# Fitting an antibody to a DUF3634 protein

How can a binder grip a surface where charged side chains, exposed backbone and small nonpolar patches lie side by side? Each polar group it covers gives up water and needs something in return. That is the problem posed by this site of helices and loops on a DUF3634 domain-containing protein from Vibrionaceae.

Target sequence: MEYFLAGSFIALFAYLFIDRPILLIKFKDGRLLKKKGKIPHGFLHDCEEINKRTPVNGTIKVYRNRFTPAKLVLSKGIDHKVQQRIRNVFPYKSFK

Starting antibody Fv: VH: EVQLVQSGAEVKKPGASVKVSCKASGYGSTSSIAHWVRQAPGQGLEWMGRINLYDGITNYAQKFQGRVTMTRDTSISTAYMELSRLRSDDTAVYYCARLEGDYWGQGTLVTVSS VL: QSVLTQPPSVSEAPRQRVTISCSGSSSNFEDEDVHWYQQLPGKAPKLLIYYDNQRAAGVSDRFSGSKSGTSASLAISGLQSEDEADYYCAAEFLKTGHYVFGGGTKLTVL

Backbone model:
């Protein structure tokens, strides 16, 4: 009884706090490999321009869930300057 | 290829305001960032600020903070720059630019004279 | 904001090489993007070099950029009379999205 209740509480707690991406853009070797979700046209355009000039080589994700505002998450393999170029074009107020 | 077309030249008196427009058309007109740069006669380029055309967030150079307002109308692909409390040393050509300066408008001469 | 220092003018003979310096005052200059612009008389600026050393589309390979420490340079080889222009460096401060232009350098081809 106790183990079932504890396991169920842990599972429910984990489910409630799992962040889910609402969009994803993936680049590798100068190519757009994958895009998922509804991506603002301006942001996609600007990310493609950044990638064309200096390869991004990684993933760009936006998370939004019931408890937190939307946030931009960039994979660690992306160069730090390229990450900041992406942040500088992200339309923070377009995600509500 | 993007074309940036700016509004026409203006003559203003000190203390007035001016609002310059910059309309984008063509390939790449969906880029997010518009910059405003001015150049006084015989002087260098001076960055005034930028706006993200999709969410309206602005970043102004400290020199213009409190006098400049950058806005946009996404329905007509147009960015605006308004400079208030004009003085004679605001006489300059005002440029809009997109991306990292890949595309520039033709410039708008604003003359401030008494 | 940081100040970018350029020489007010440089000159060199046709077919020779010239460099134009751009010095930042910040120890974080390596964390900034440097861009270079050409402005022909009476014209809007034109992008030559972005991200320190990348040539813009359609720009001749006679133009090259570099950055080291607190300094950046634009080099122009095989000078031609049509290279007479004003040249500006700009630093893009990636953390803030701000730009600062250098004072500009007038290039004369003797």
């Amino acid at each position: 009884m106790e183990y079932f209740l504890a396991g169920s509480f842990i599972a429910l707690f984990a489910y409630l706090f799992i962040d889910r991406p609402i969009l994803l853009i993936k680049f590798k070797d100068g190519r757009l490999l994958k895009k998922k979700g509804k991506i603002p046209h301006g942001f996609l355009h600007d990310c493609e321009e950044i990638n064309k000039r200096t390869p991004v080589n990684g993933t760009i994700k936006v998370y939004r869930n019931r408890f937190t505002p939307a946030k931009l998450v960039l994979s660690k393999g992306i160069d730090h300057k390229v990450q900041q170029r992406i942040r500088n074009v992200f339309p923070y107020k377009s995600f509500k | 290829e993007v074309q940036l077309v700016q509004s026409g030249a203006e003559v203003k008196k000190p203390g007035a305001s001016v609002k310059v427009s910059c309309k984008a058309s063509g390939y790449g007109s969906t880029s997010s960032i518009a910059h405003w740069v001015r150049q006084a006669p015989g002087q260098g380029l001076e960055w005034m600020g930028r706006i993200n055309l999709y969410d309206g967030i602005t970043n102004y150079a400290q020199k213009f903070q409190g006098r400049v307002t950058m806005t946009r109308d996404t329905s007509i692909s147009t960015a605006y720059m308004e400079l208030s409390r004009l003085r004679s040393d605001d006489t300059a050509v005002y440029y809009c630019a997109r991306l990292e300066g890949d595309y520039w408008g033709q410039g708008t001469l604003v003359t401030v004279s008494s | 904001q940081s100040v970018l220092t350029q020489p007010p003018s440089v000159s060199e003979a046709p077919r020779q090489r010239v460099t134009i310096s751009c010095s930042g005052s910040s120890s974080n200059f390596e964390d900034e993007d440097v861009h270079w612009y050409q402005q022909l008389p009476g014209k809007a600026p034109k992008l030559l070099i972005y991200y320190d050393n990348q040539r813009a589309a359609g720009v001749s390979d006679r133009f090259s950029g570099s950055k080291s420490g607190t300094s950046a340079s634009l080099a122009i080889s095989g000078l031609q009379s049509e290279d007479e222009a004003d040249y500006y460096c700009a630093a893009e401060f990636l953390k803030t999205g701000h730009y600062v232009f250098g004072g500009g350098t007038k290039l004369t081809v003797l």

All structures and effects on binding described here come from a computer model's assessment of the interface, not from measurement. Antibody residues are labelled heavy or light and numbered sequentially along each chain. Each mutant is built from, and compared with, the incumbent, the best design so far.

## The heavy chain beside target Asn88 and Val89

Heavy Asn52, in CDR-H2, hydrogen-bonds to the backbone of target Val89. What does N52Y do?

Prediction: The replacement is strongly disfavored by the calculation, and the mutant cannot be placed reliably on the target. A bulky ring probably cannot fit where the short amide reaches the backbone.

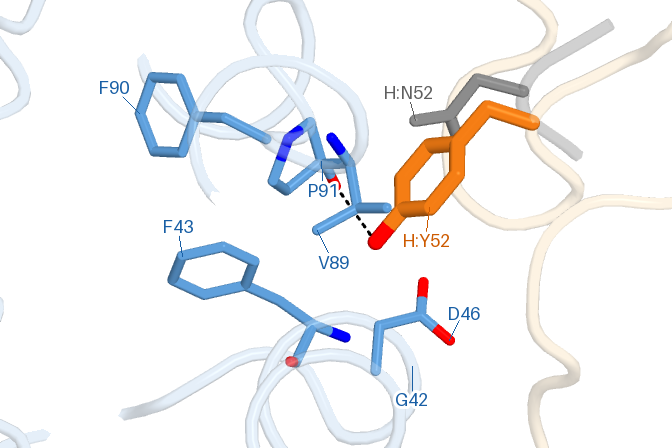
Heavy N52Y, with the old side chain in gray, the new one in orange, and target residues including Val89, Phe90 and Pro91 in blue. Throughout, dashed lines are the polar contacts of just the one model drawn; the text goes by what most predictions agree on, which may be fewer bonds.

Heavy Arg50, in the same loop, hydrogen-bonds to the backbone of target Asn88. How does R50Q compare?

Prediction: It is expected to reduce affinity, and its binding geometry is uncertain. Glutamine can also donate hydrogen bonds, but may be too short to make this one.

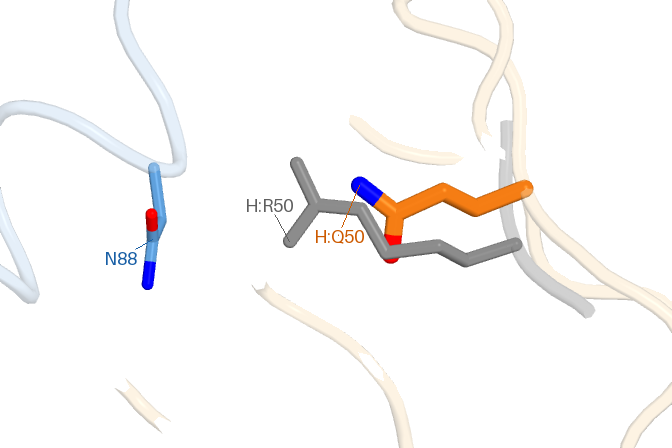
Heavy R50Q with target Asn88.

Heavy Ile33, in CDR-H1, grazes target Asp46, Asn88 and Val89. What follows from I33R?

Prediction: The mutant is inferior by the score. No dependable arrangement emerges, but a long, charged side chain may be hard to accommodate beside target Val89, even with an acid nearby.

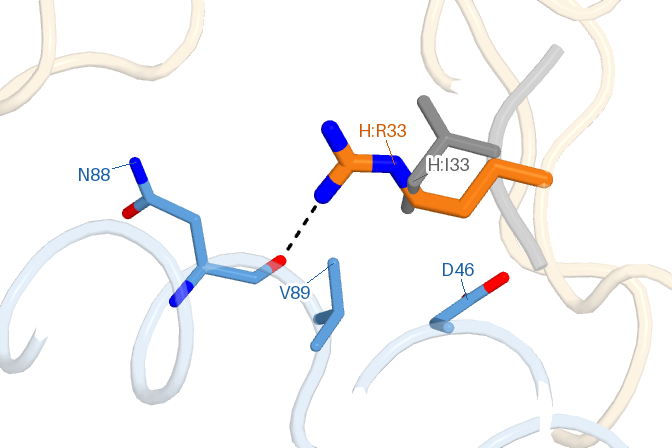
Heavy I33R with target Asp46, Asn88 and Val89.

## Light-chain loops and the target's basic residues

Light Leu94, in CDR-L3, rests against target Lys81 and Gln84, while its backbone hydrogen-bonds to target Asn88. What is the effect of L94D?

Prediction: It is predicted to be severely damaging, and the model finds no convincing complex. The likely loss is nonpolar contact with the carbon stems of these target side chains, which a short carboxylate supplies poorly.

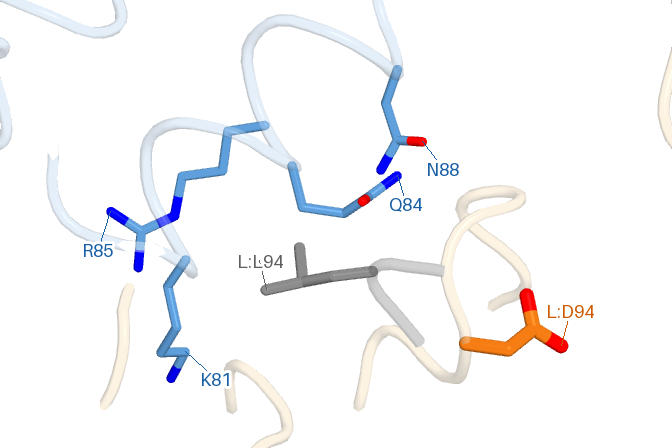
Light L94D, laid onto the earlier design's pose, with target Lys81, Gln84, Arg85 and Asn88.

Light Glu30, in CDR-L1, only brushes target Lys81. What happens when E30D shortens it?

Prediction: The replacement is predicted to be tolerated, with no clear gain, so it is not kept. Aspartate makes the same glancing contact, and elsewhere heavy Tyr54 gains a hydrogen bond to the backbone of target Gly42. The acid's length seems to matter little here.

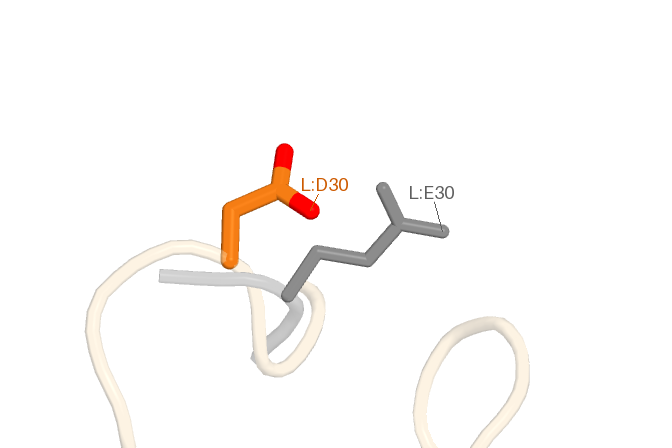
Light E30D, with no target residue close enough to be drawn.

Light Tyr51, in CDR-L2, lies against target Arg53 and Arg85. How does Y51S fare?

Prediction: It is expected to reduce affinity sharply, so the starting design remains the incumbent. The mutant has no well-defined placement. Serine is probably too small and polar to cover the arginine stems.

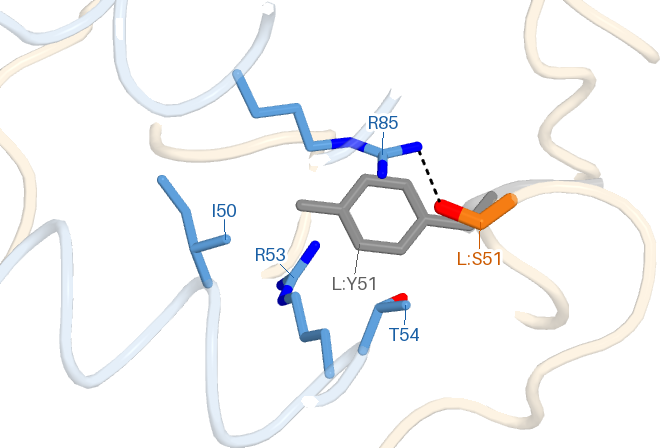
Light Y51S with target Ile50, Arg53, Thr54 and Arg85.

## CDR-H1 and the edge of CDR-L2

Heavy Ser31, in CDR-H1, makes faint contact with target His45 and Asp46. What comes of S31G?

Prediction: The calculation favors it, and this mutant becomes the incumbent. Glycine skims target Gly42, His45 and Asp46. Heavy Ser32 now sits against target Gly42 and moves a hydrogen bond from that residue's backbone to that of Val89, while heavy Asn52 meets target Pro91. The salt bridge from heavy Asp102 to target Arg53 disappears, as does the backbone hydrogen bond from light Glu32 to target Lys81. Glycine's small size and flexibility may let its neighbors settle more comfortably.

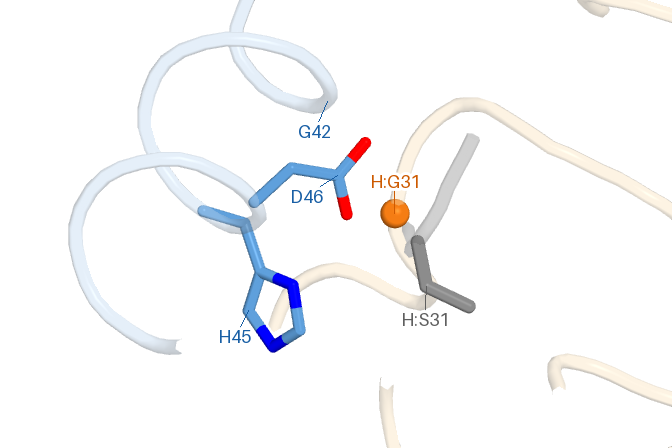
Heavy S31G with target Gly42, His45 and Asp46.

Light Gln54, in CDR-L2, has no lasting contact with the target. What does adding a charge through Q54D do?

Prediction: It is disfavored by the calculation. Aspartate only just reaches target Arg53, without a salt bridge, and light Lys95 loses its backbone hydrogen bond to target Gln84. The local contacts do not readily explain the decline.

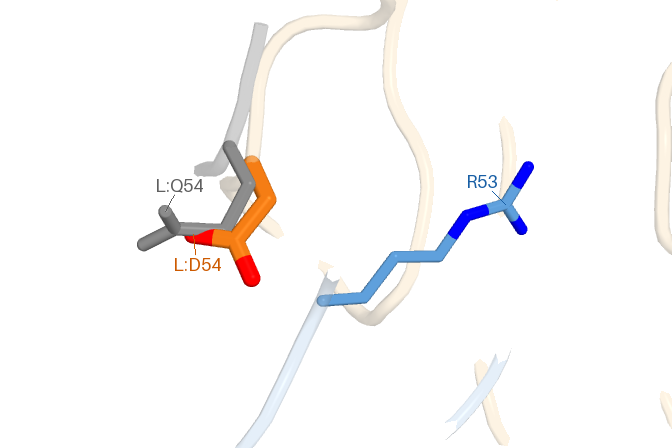
Light Q54D with target Arg53.

Heavy Ser32, in CDR-H1, nestles against target Gly42, hydrogen-bonds to target Asp46 through both backbone and side chain, and bonds to the backbone of target Val89. What results from S32H?

Prediction: The mutant is far inferior by the score. Histidine holds no stable contact, heavy Asn52 loses its hydrogen bond to target Val89, and heavy Tyr54 loses those to target Gly42 and Ser94. The ring probably overfills a space suited to a hydroxyl, disturbing CDR-H2 too.

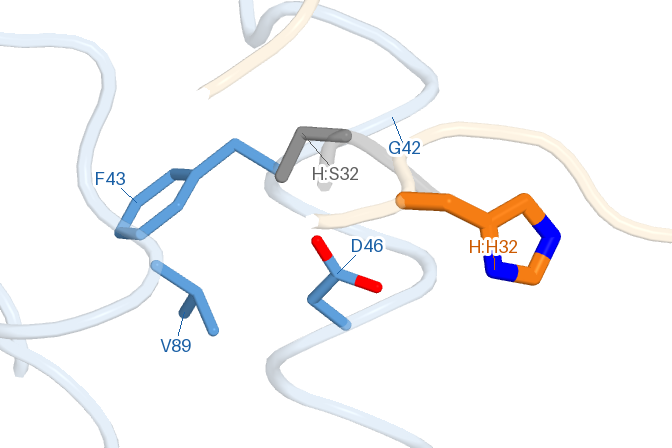
Heavy S32H with target Gly42, Phe43, Asp46 and Val89.

## Heavy-chain loops near target Arg53 and Lys93

Heavy Glu100, in CDR-H3, hydrogen-bonds through its backbone to target Arg53. How does E100L change matters?

Prediction: It is predicted to be advantageous and joins heavy S31G in the incumbent. Leucine itself makes no persistent contact in this mutant. Heavy Ser32 trades its packing against target Gly42 and its bond to Val89 for hydrogen bonds to the backbones of target Gly42 and Phe43. Light Glu32 regains its bond to target Lys81, while light Lys95 loses its bond to target Gln84. These exchanges leave the cause unclear, though removing an acid near target Asp46 and Glu49 may help.

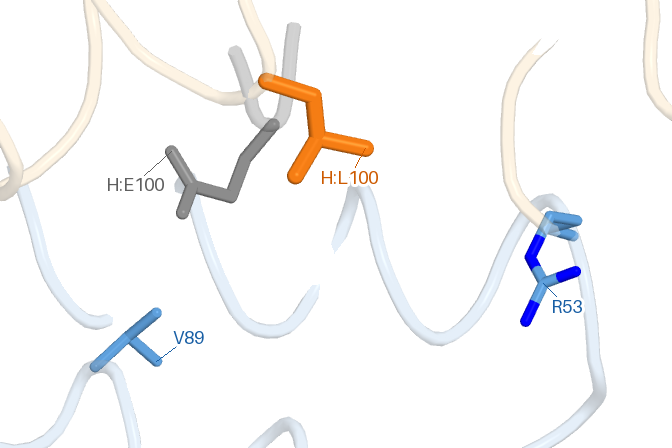
Heavy E100L with target Arg53 and Val89.

Heavy Ile57, in CDR-H2, leans on target Lys93. What should be expected of I57E?

Prediction: The calculation heavily disfavors it. Glutamate keeps the contact and adds a salt bridge to that lysine, and light Asp52 forms a bridge to target Lys81. However, hydrogen bonds to the target backbone are lost, from heavy Ser32 to Gly42 and Phe43 and from heavy Tyr54 to Gly42. The new ion pairs apparently cannot repay those losses and the cost of stripping water from a carboxylate.

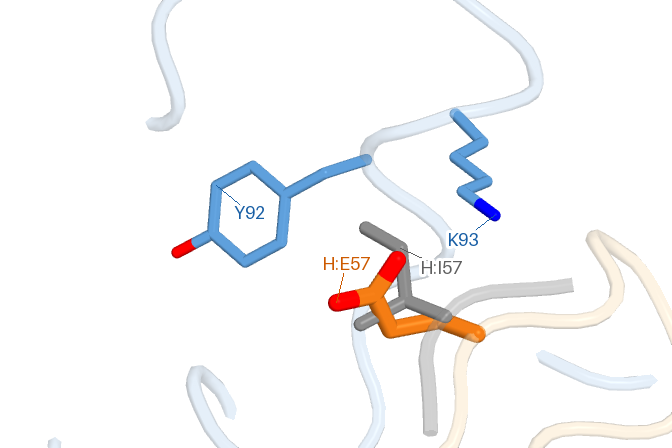
Heavy I57E with target Tyr92 and Lys93.

## The light chain along the target's helices

Light Leu94 still contacts target Lys81 and Gln84, and its backbone now bonds to target Gln84 as well as Asn88. What does moving its branch point with L94I do?

Prediction: The mutant is about level by the score, and leucine stays. Isoleucine preserves the packing and the bond to target Asn88, though not the bond to Gln84. A similarly sized aliphatic group seems sufficient.

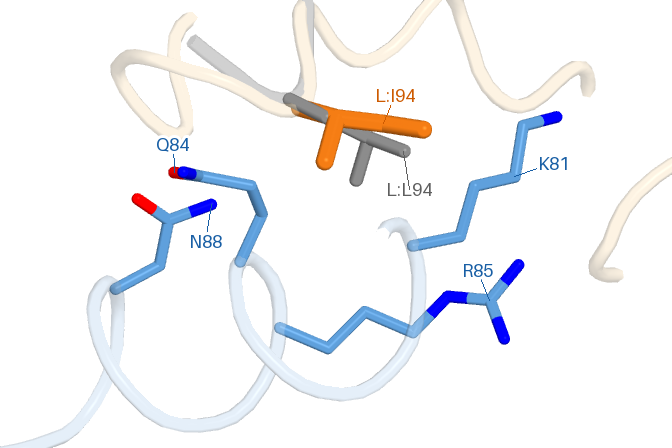
Light L94I with target Lys81, Gln84, Arg85 and Asn88.

What if the same light-chain leucine, beside target Lys81 and Gln84, becomes aromatic through L94W?

Prediction: This replacement is expected to reduce affinity greatly. The backbone hydrogen bonds survive, but tryptophan lies against target His80 and Gln84, leaving Lys81. Together with the aspartate and isoleucine mutants, this suggests a need for both nonpolar character and moderate size.

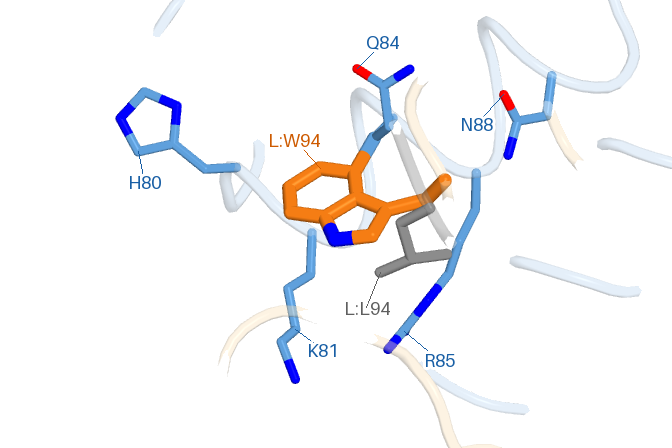
Light L94W with target His80, Lys81, Gln84, Arg85 and Asn88.

Light Tyr51 still lies against target Arg53 and Arg85. What is the result of Y51L?

Prediction: It is expected to enhance affinity and is carried forward. Leucine keeps contact with these arginines. Heavy Leu100 now presses against target Arg53 and hydrogen-bonds to it through its own backbone, while light Glu32 loses its bond to target Lys81. Given the serine result, the position seems to need nonpolar bulk but no ring, and leucine may leave more room for the heavy chain to engage Arg53.

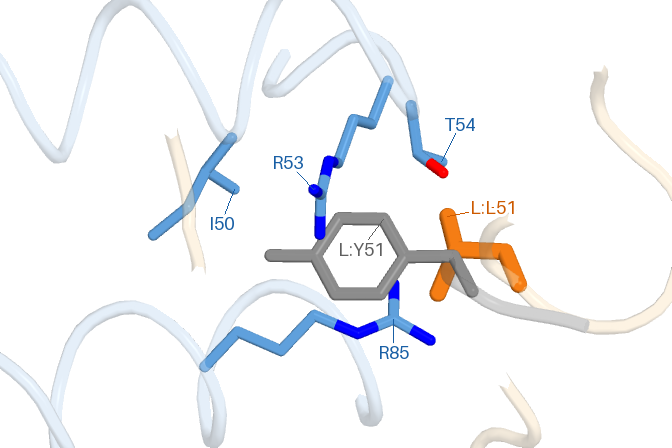
Light Y51L with target Ile50, Arg53, Thr54 and Arg85.

Light Tyr50, a framework residue, also rests on target Arg53. How does Y50W compare?

Prediction: It is predicted to be tolerated, without clear benefit, and the incumbent stands. Tryptophan meets the same arginine, suggesting that either aromatic ring can serve.

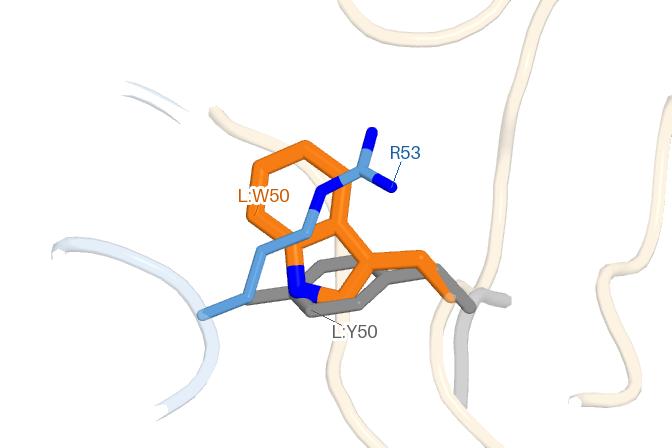
Light Y50W with target Arg53.

## The whole interface

The best design combines heavy S31G, heavy E100L and light Y51L. It is far superior to the start by the score, and its interface is modelled with confidence. In this complex, heavy Leu100 lies against target Asp46, Glu49, Ile50 and Arg53.

Final design: VH: EVQLVQSGAEVKKPGASVKVSCKASGYGSTGSIAHWVRQAPGQGLEWMGRINLYDGITNYAQKFQGRVTMTRDTSISTAYMELSRLRSDDTAVYYCARLLGDYWGQGTLVTVSS VL: QSVLTQPPSVSEAPRQRVTISCSGSSSNFEDEDVHWYQQLPGKAPKLLIYLDNQRAAGVSDRFSGSKSGTSASLAISGLQSEDEADYYCAAEFLKTGHYVFGGGTKLTVL

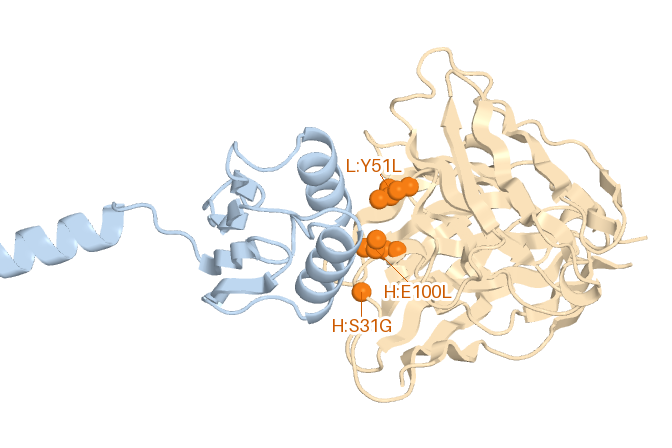
The final complex, with the target in pale blue, the binder in pale orange and the side chains that differ from the start as orange spheres.

On the heavy chain, the predictions favor closely fitted hydrogen bonding: small Ser32 at target Asp46, and Arg50 and Asn52 at the backbone of target Asn88 and Val89. Heavy Tyr54 and Asp55 extend this backbone recognition, although neither is varied here. Glycine is preferred at heavy 31, and aliphatic residues are preferred to the charged alternatives compared at heavy 33, 57 and 100.

On the light chain, the predictions favor covering the target's arginines and lysine with nonpolar surface: an aromatic ring at 50, leucine at 51, and leucine or isoleucine at 94. They argue against bulky rings at heavy 32, heavy 52 and light 94, against a small polar residue at light 51, and against adding an acid merely because a positive charge on the target is nearby.